Student: What surface does this minibinder cover on its target, a DUF1062 domain-containing protein?
The target sequence is MRSSHWNRCTSVSETWVVVPTCLPTILRRCHRCASGRFRANGKFRVNANHKLLDAWLLALCNACGDTTKLTVLERMNVRSVQPEFLNLLHANDLGLAAELLQDPVVRRRNRIALDWDNAWRLDGGASDRPNRSDRPDWPDWPLPPQGESIEISVRFGARIPVRPDRLIAEGFGLSRAGVERLLAEGNLVSTVRLSGRLSGDFTFTLKR
The starting binder is MTEKERDWLILRDAAKELEEQGFDLDEDEDKEFNQIDAIKDDIVVFFYFFPKKKELYIEKMDLKEN

Computed backbone of the complex, before any changes:
Amino acid sequence: MRSSHWNRCTSVSETWVVVPTCLPTILRRCHRCASGRFRANGKFRVNANHKLLDAWLLALCNACGDTTKLTVLERMNVRSVQPEFLNLLHANDLGLAAELLQDPVVRRRNRIALDWDNAWRLDGGASDRPNRSDRPDWPDWPLPPQGESIEISVRFGARIPVRPDRLIAEGFGLSRAGVERLLAEGNLVSTVRLSGRLSGDFTFTLKR
Amino acid sequence: MTEKERDWLILRDAAKELEEQGFDLDEDEDKEFNQIDAIKDDIVVFFYFFPKKKELYIEKMDLKEN
């Protein structure tokens, strides 16, 4: 009598890493054109007049190159500014720029919104080549056979806000509509809500 | 339900109608619950809730309008 070689429940486990690649697109009216989409690369401008500091994050229109300034410090007494913060401004620190853009006070003051969709990439999913031709054992990819499951651990390389539907679409090589169908049919199981934006590690399971 | 949770629900309920129209909501689970940005194509709608005043402010920005 041959013993069963699969009498235990099987699951495939993969890890995907969200890696930031650039600052988010800044949404603001352009004074010169109808684009309204700006890019920043972490360049700050600092002005000192007597004991007061002003600082801006520079952003350029993606269409025409026109420059706008996003206020970071306004007439701040130099003694009240942490020296390390000032050092980061002078260094054009990308981490500081990303952190400031995520501050709702900064966004409200400058009347901007952010689009993070092109500010990250996914490692792991791309390496596994989620194309169906690279996965011959699952004819209905990405859905595993009945009784099997795929567990995905998502790790964030930085705390940036990412839409879970876009993340899952990127990881499996699906359209957003494909991910919405998986959600609606109950094929995606997660302990965190897969809606809005997520900025920290989470796990989800894909099953039939 | 706490007062902060109630304030968040007011903000979220106001923005939810736009989500049903295909707007992407920029809301951060780790942030204070006083602002949501709704984005679709070239339209941005800012939702602000001011806890002291108990007031909801809504502002629209059309990126194509000069």

Tutor: It covers an arginine-rich surface of loops, strands and helix, with a nonpolar patch formed by the target's L27, I112 and A113. The structures here are computer models, and every effect on binding is predicted from them rather than measured.

Student: What happens with F to W at position 46 of the binder?

Tutor: That edit is predicted to destabilize the complex severely. F46, on the binder's third strand, rests against the target's I112 and A113. With tryptophan, the model finds no reliable binding arrangement, perhaps because the double ring is too bulky.

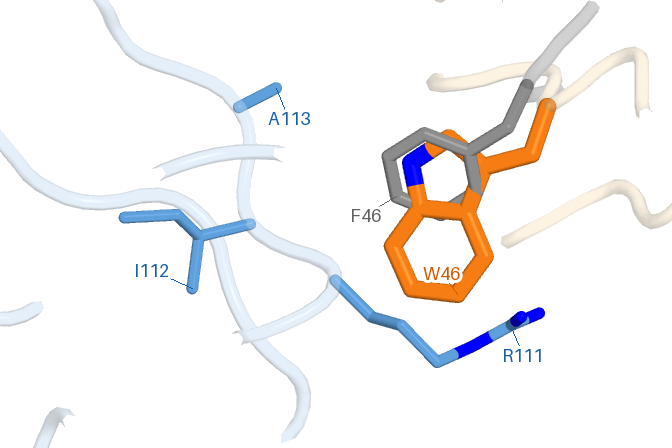
Close-up of F to W at position 46 near target R111, I112 and A113, with the old side chain gray, the new one orange and target residues blue. The close-ups each come from a single predicted structure, whose polar contacts are dashed; only those that persist from model to model count as bonds in the text.

Student: And D to E at position 62?

Tutor: Expect a much weaker binder. D62, on the fourth strand, has a backbone hydrogen bond with the target's R29. Glutamate keeps the charge and adds a carbon, yet the binder's placement becomes uncertain. The contacts don't explain why.

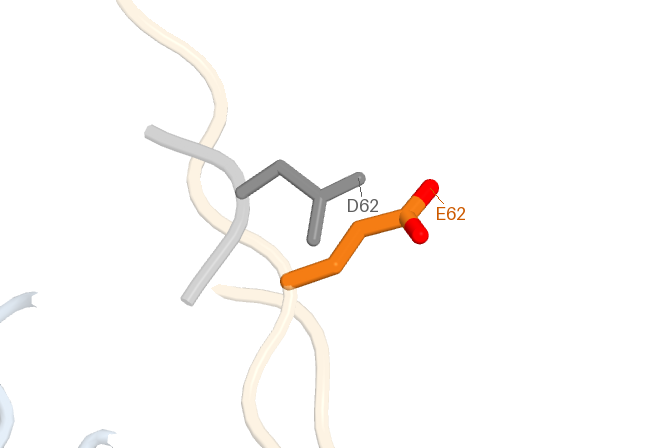
Close-up of D to E at position 62, with no target residue near enough to draw.

Student: What about its neighbor, M to Q at position 61?

Tutor: The predicted destabilization is large. M61 lies against the target's R28 and R29, while glutamine only grazes R29 and R111. Arginine has a hydrocarbon stem beneath its charged tip, which probably suits methionine better than a polar amide.

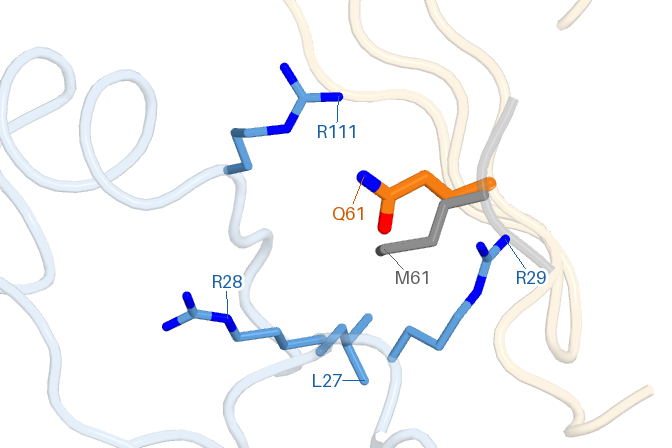
Close-up of M to Q at position 61, with target L27, R28, R29 and R111.

Student: How does V to A at position 44 fare?

Tutor: This design is expected to be a far weaker binder. V44, on the third strand, touches the target's L27 and A113. Alanine yields no dependable model of the complex, suggesting that it leaves the nonpolar patch underfilled.

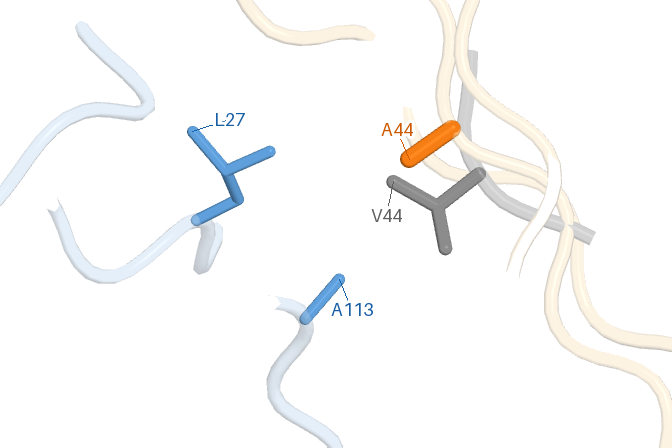
Close-up of V to A at position 44, with target L27 and A113.

Student: Suppose we take D to E at position 37.

Tutor: It is predicted to destabilize the complex greatly. On the second strand, either acid forms a salt bridge with the target's R107 and touches A113. With glutamate, however, the binder's I39 and V44 lose A113. The longer chain may disturb that packing, despite new salt bridges elsewhere.

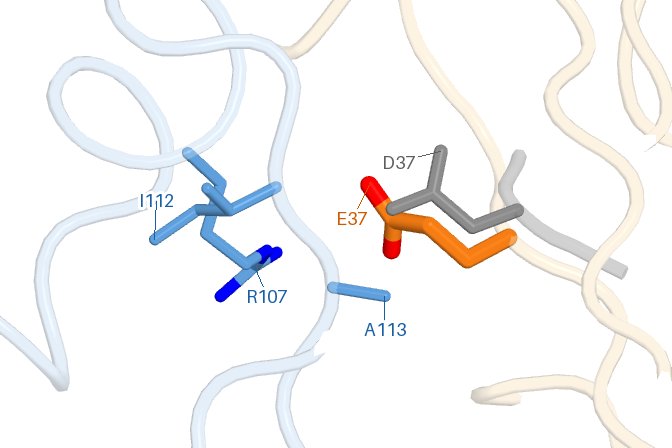
Close-up of D to E at position 37, with target R107, I112 and A113.

Student: What does E to Q at position 27 do?

Tutor: Predicted stability is about unchanged. Both side chains, on the first strand, just brush the target's R197, so the charge seems to matter little. The binder's F46, E59 and K60 gain contacts with target R111, without a clear benefit. The starting sequence remains the working design.

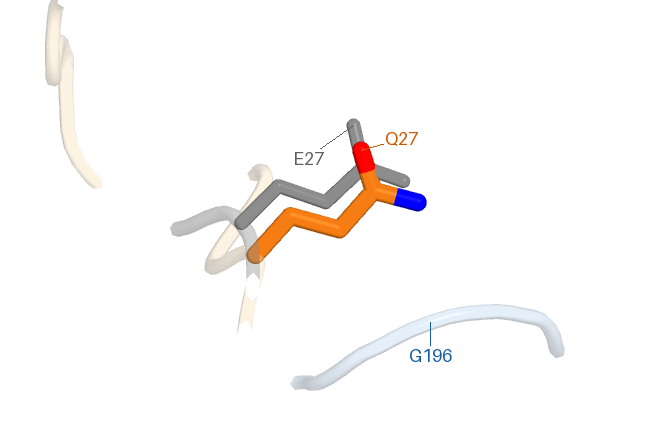
Close-up of E to Q at position 27, with target G196.

Student: And D to P at position 37?

Tutor: A weaker binder is expected. Proline keeps the contact with target A113 but cannot bridge to R107. The binder shifts, its V44 leaving A113 and its Y48 leaving R108. Proline lacks a backbone NH and often distorts strands, so, as with glutamate, disturbed packing may be the cost.

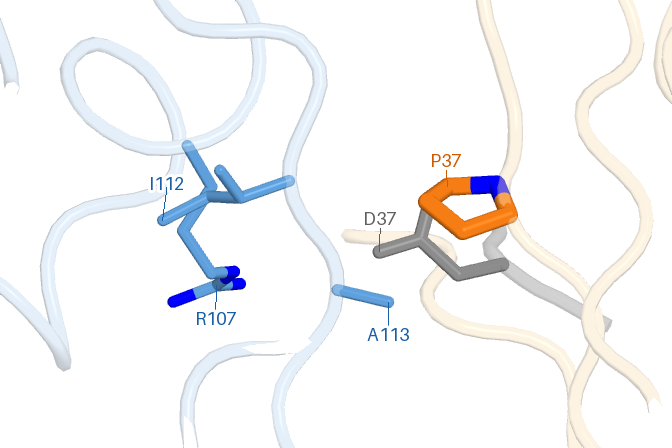
Close-up of D to P at position 37, with target R107, I112 and A113.

Student: What about F to H at position 46?

Tutor: This edit is predicted to stabilize the complex substantially, and it enters the working design. Histidine keeps phenylalanine's contacts with target I112 and A113. Elsewhere, binder E19 gains a salt bridge to R193, and D24 gains one to R197, taking over from D26 in lying against it. Binder D37 loses its bridge to R107, and V44 loses L27.

The same new bridges appear with glutamate at 37, so they cannot be the whole explanation. Given the tryptophan result, a smaller, more polar ring may simply fit this arginine-bordered patch better.

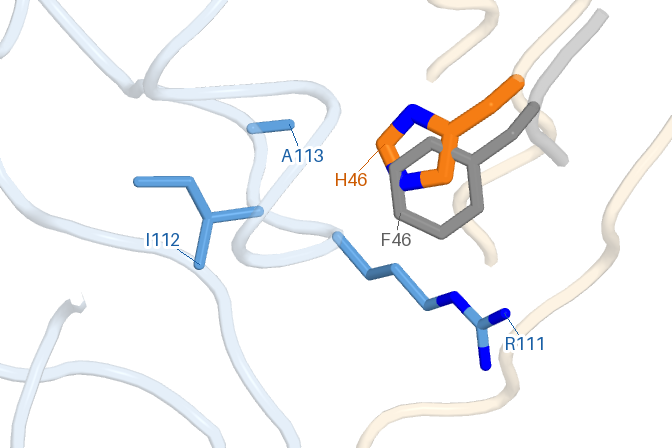
Close-up of F to H at position 46, with target R111, I112 and A113.

Student: With H46 in place, how does E to K at position 29 do?

Tutor: It is expected to make a much weaker binder. E29, on the first strand, skims the target's P104, while lysine has no lasting contact. Binder E19 loses its bridge to R193, and L25 its backbone hydrogen bond to R197. Reversing the charge near so many arginines plausibly unsettles this edge.

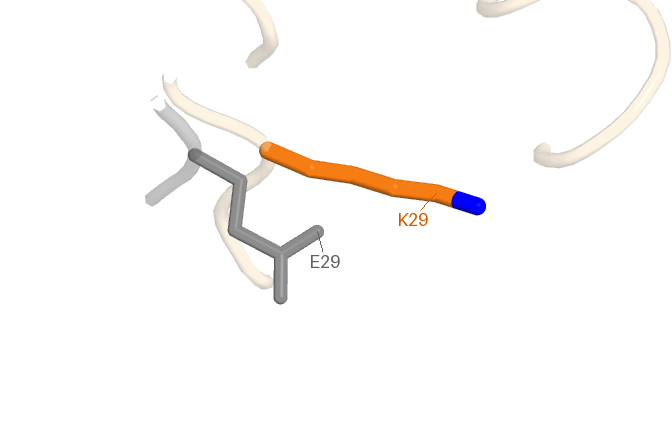
Close-up of E to K at position 29, with no target residue near enough to draw.

Student: And Q to I at position 35?

Tutor: The complex is predicted to be strongly destabilized. Q35, on the second strand, lightly touches the target's P104, R107 and R108. Isoleucine sits more firmly against P104 and R108, but the binder's E19, L25 and D28 lose their links to R193, R197 and R159, respectively. Closer local packing seems to come at the expense of the wider fit.

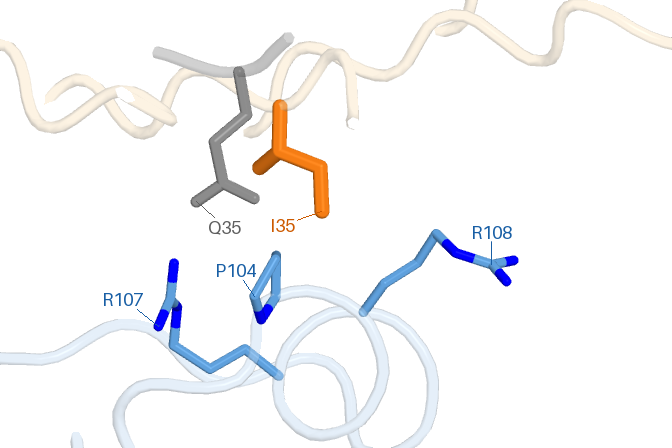
Close-up of Q to I at position 35, with target P104, R107 and R108.

Student: What comes of D to L at position 24?

Tutor: The design is expected to bind about as well as the working design, which stays as it is. D24, on the first strand, lies against the target's R163 and R197 and forms salt bridges with them. Leucine keeps only the packing, so nonpolar contact with the arginine stems may make up for the lost charge.

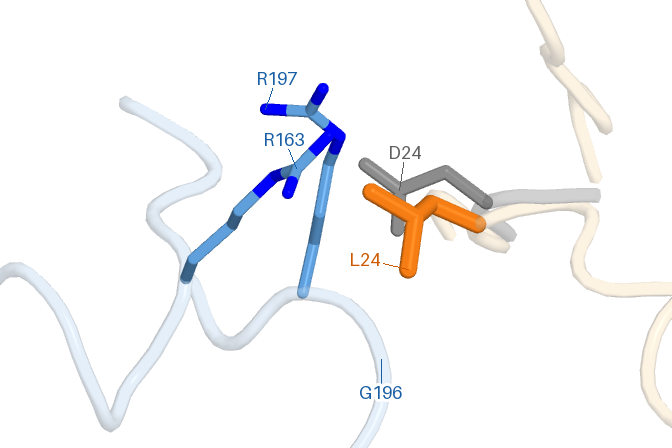
Close-up of D to L at position 24, with target R163, G196 and R197.

Student: Then what about D to V at position 24?

Tutor: Valine is predicted to destabilize the complex badly. In place of aspartate's contacts with target R163 and R197, there is no trustworthy bound arrangement. Since leucine is tolerated, lost charge alone is an unlikely cause. Valine branches right beside the backbone, whereas aspartate and leucine branch one carbon farther out, so shape may matter here.

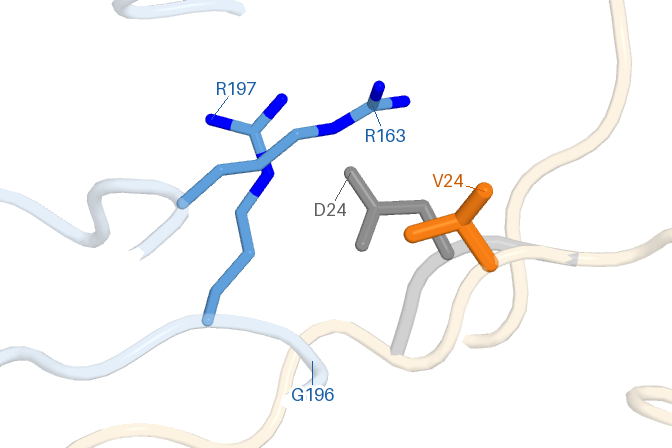
Close-up of D to V at position 24, laid onto the earlier design's pose, with target R163, G196 and R197.

Student: How about K to M at position 64?

Tutor: A far weaker binder is expected. In the binder's tail loop, either residue makes only glancing contact with the target's A34. Binder L25 loses its backbone bond to R197 and D30 comes away from V105, but the local contacts don't account for those changes.

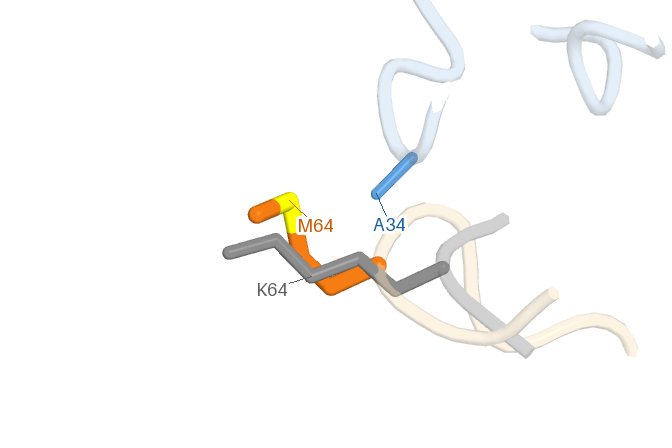
Close-up of K to M at position 64, with target A34.

Student: What does E to W at position 27 give?

Tutor: It gives a large predicted destabilization. In the working design E27 has a backbone hydrogen bond with target R159, which tryptophan preserves. However, the binder's E19 loses R193 and its L25 loses R197. Glutamine is tolerated here in the starting design, so bulk is a likelier problem than charge.

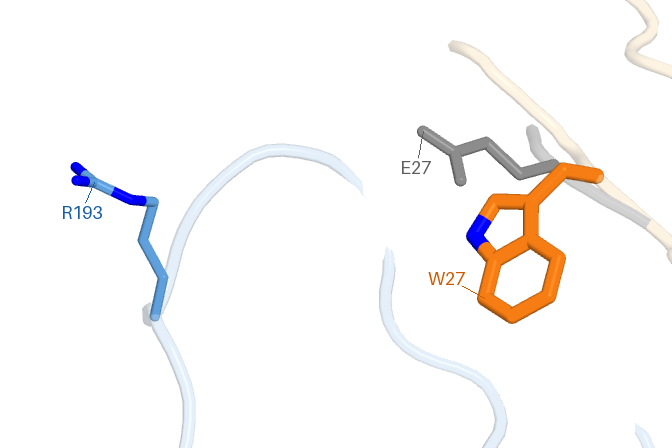
Close-up of E to W at position 27, with target R193.

Student: And H to E at position 46?

Tutor: This design is expected to be a much weaker binder. Histidine nestles against target I112 and A113, while glutamate leaves the model unable to settle on a placement. Despite the surrounding arginines, the immediate partners are nonpolar. Across the variants here, the site seems to prefer a compact, largely uncharged ring.

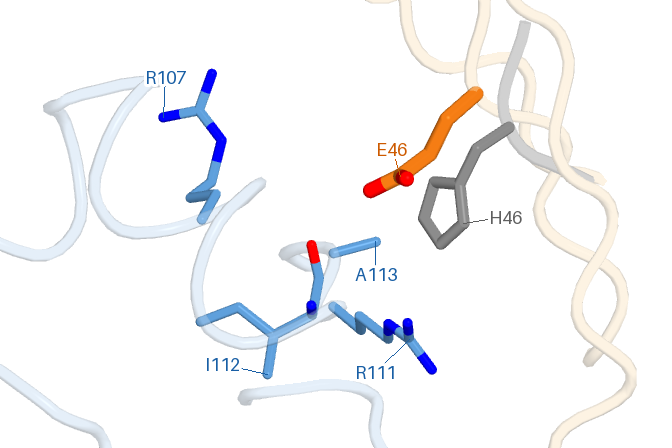
Close-up of H to E at position 46, with target R107, R111, I112 and A113.

Student: What about L to K at position 9?

Tutor: That is predicted to stabilize the complex, and K9 joins H46 in the working design. The position is on the binder's helix, and neither residue holds a steady contact with the target, so the interface doesn't explain the gain. An effect on the binder's own fold or surface is possible.

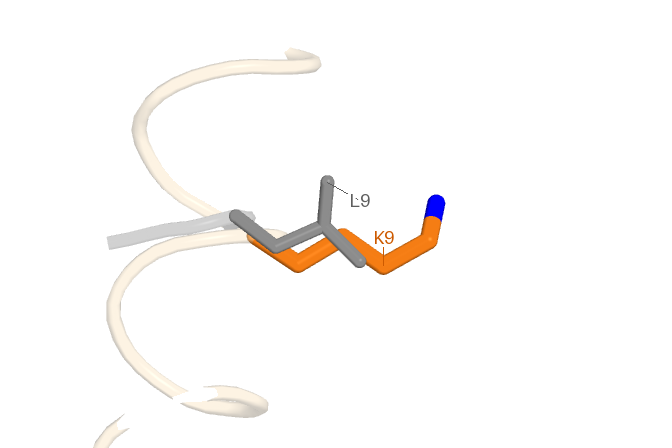
Close-up of L to K at position 9, with no target residue near enough to draw.

Student: And L to Y at position 25?

Tutor: Expect a far weaker binder. Both residues keep the backbone-to-backbone hydrogen bond with target R197, but the first strand's other contacts rearrange. Binder D26 gains a hydrogen bond to S199, E27 trades R159 for R197, and D28 gains a backbone bond to R159 while losing P104 and its salt bridge to R107. The larger ring may push the strand into a poorer fit.

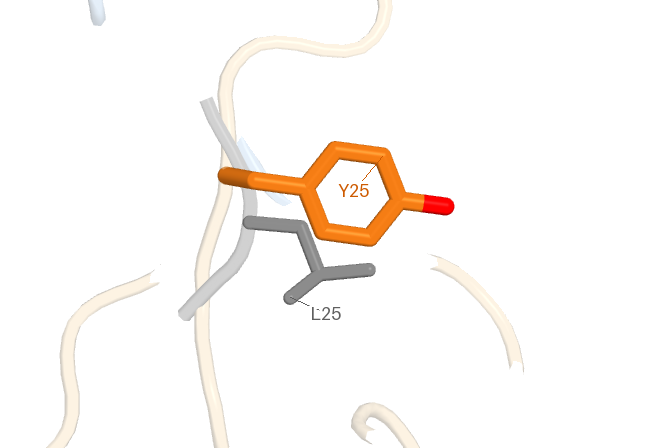
Close-up of L to Y at position 25, with no target residue near enough to draw.

Student: Which design comes out best overall?

Tutor: The one with F to H at position 46 and L to K at position 9. It is expected to be a much stronger binder than the start, and its interface is modelled with confidence.
Its sequence is MTEKERDWKILRDAAKELEEQGFDLDEDEDKEFNQIDAIKDDIVVHFYFFPKKKELYIEKMDLKEN

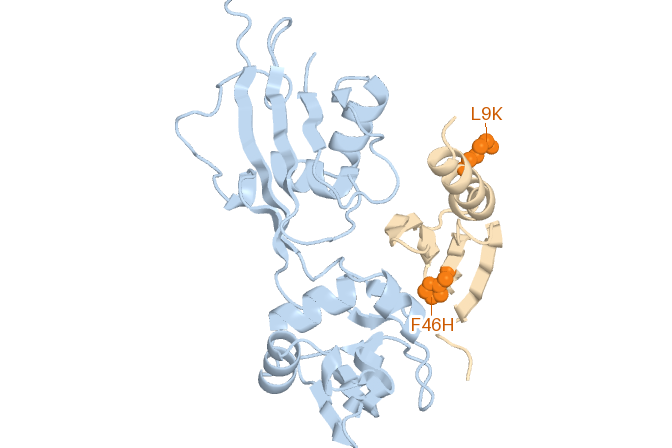
The whole final complex, with the target pale blue, the binder pale orange and the side chains that differ from the start as orange spheres.

Student: So what does this target want from a binder?

Tutor: The predictions favor a closely fitted center with acidic edges. On the target's L27, I112 and A113 patch, they favor a compact ring at binder position 46, histidine best among those tried, alongside nonpolar I39, V44 and L63. Binder M61 lies against target R28, and the aromatic F33, Y48 and F50 against R108.

Around that center, binder E19 pairs with target R193, D24 with R163 and R197, D26 with R159, D28 with R107 and R159, and D42 with R37, although leucine also serves at 24. Backbone hydrogen bonds tie binder L25 to R197, E27 to R159, and D62 and E65 to R29. Away from the interface, lysine is favored over leucine at 9.

The predictions disfavor large rings at 25, 27 and 46, an acid at 46, alanine at 44, glutamine at 61 and lysine at 29. They also argue against valine at 24, isoleucine at 35, proline at 37, methionine at 64 and lengthening aspartate to glutamate at 37 or 62. On this surface, matching charge appears to help only when the shape fits too.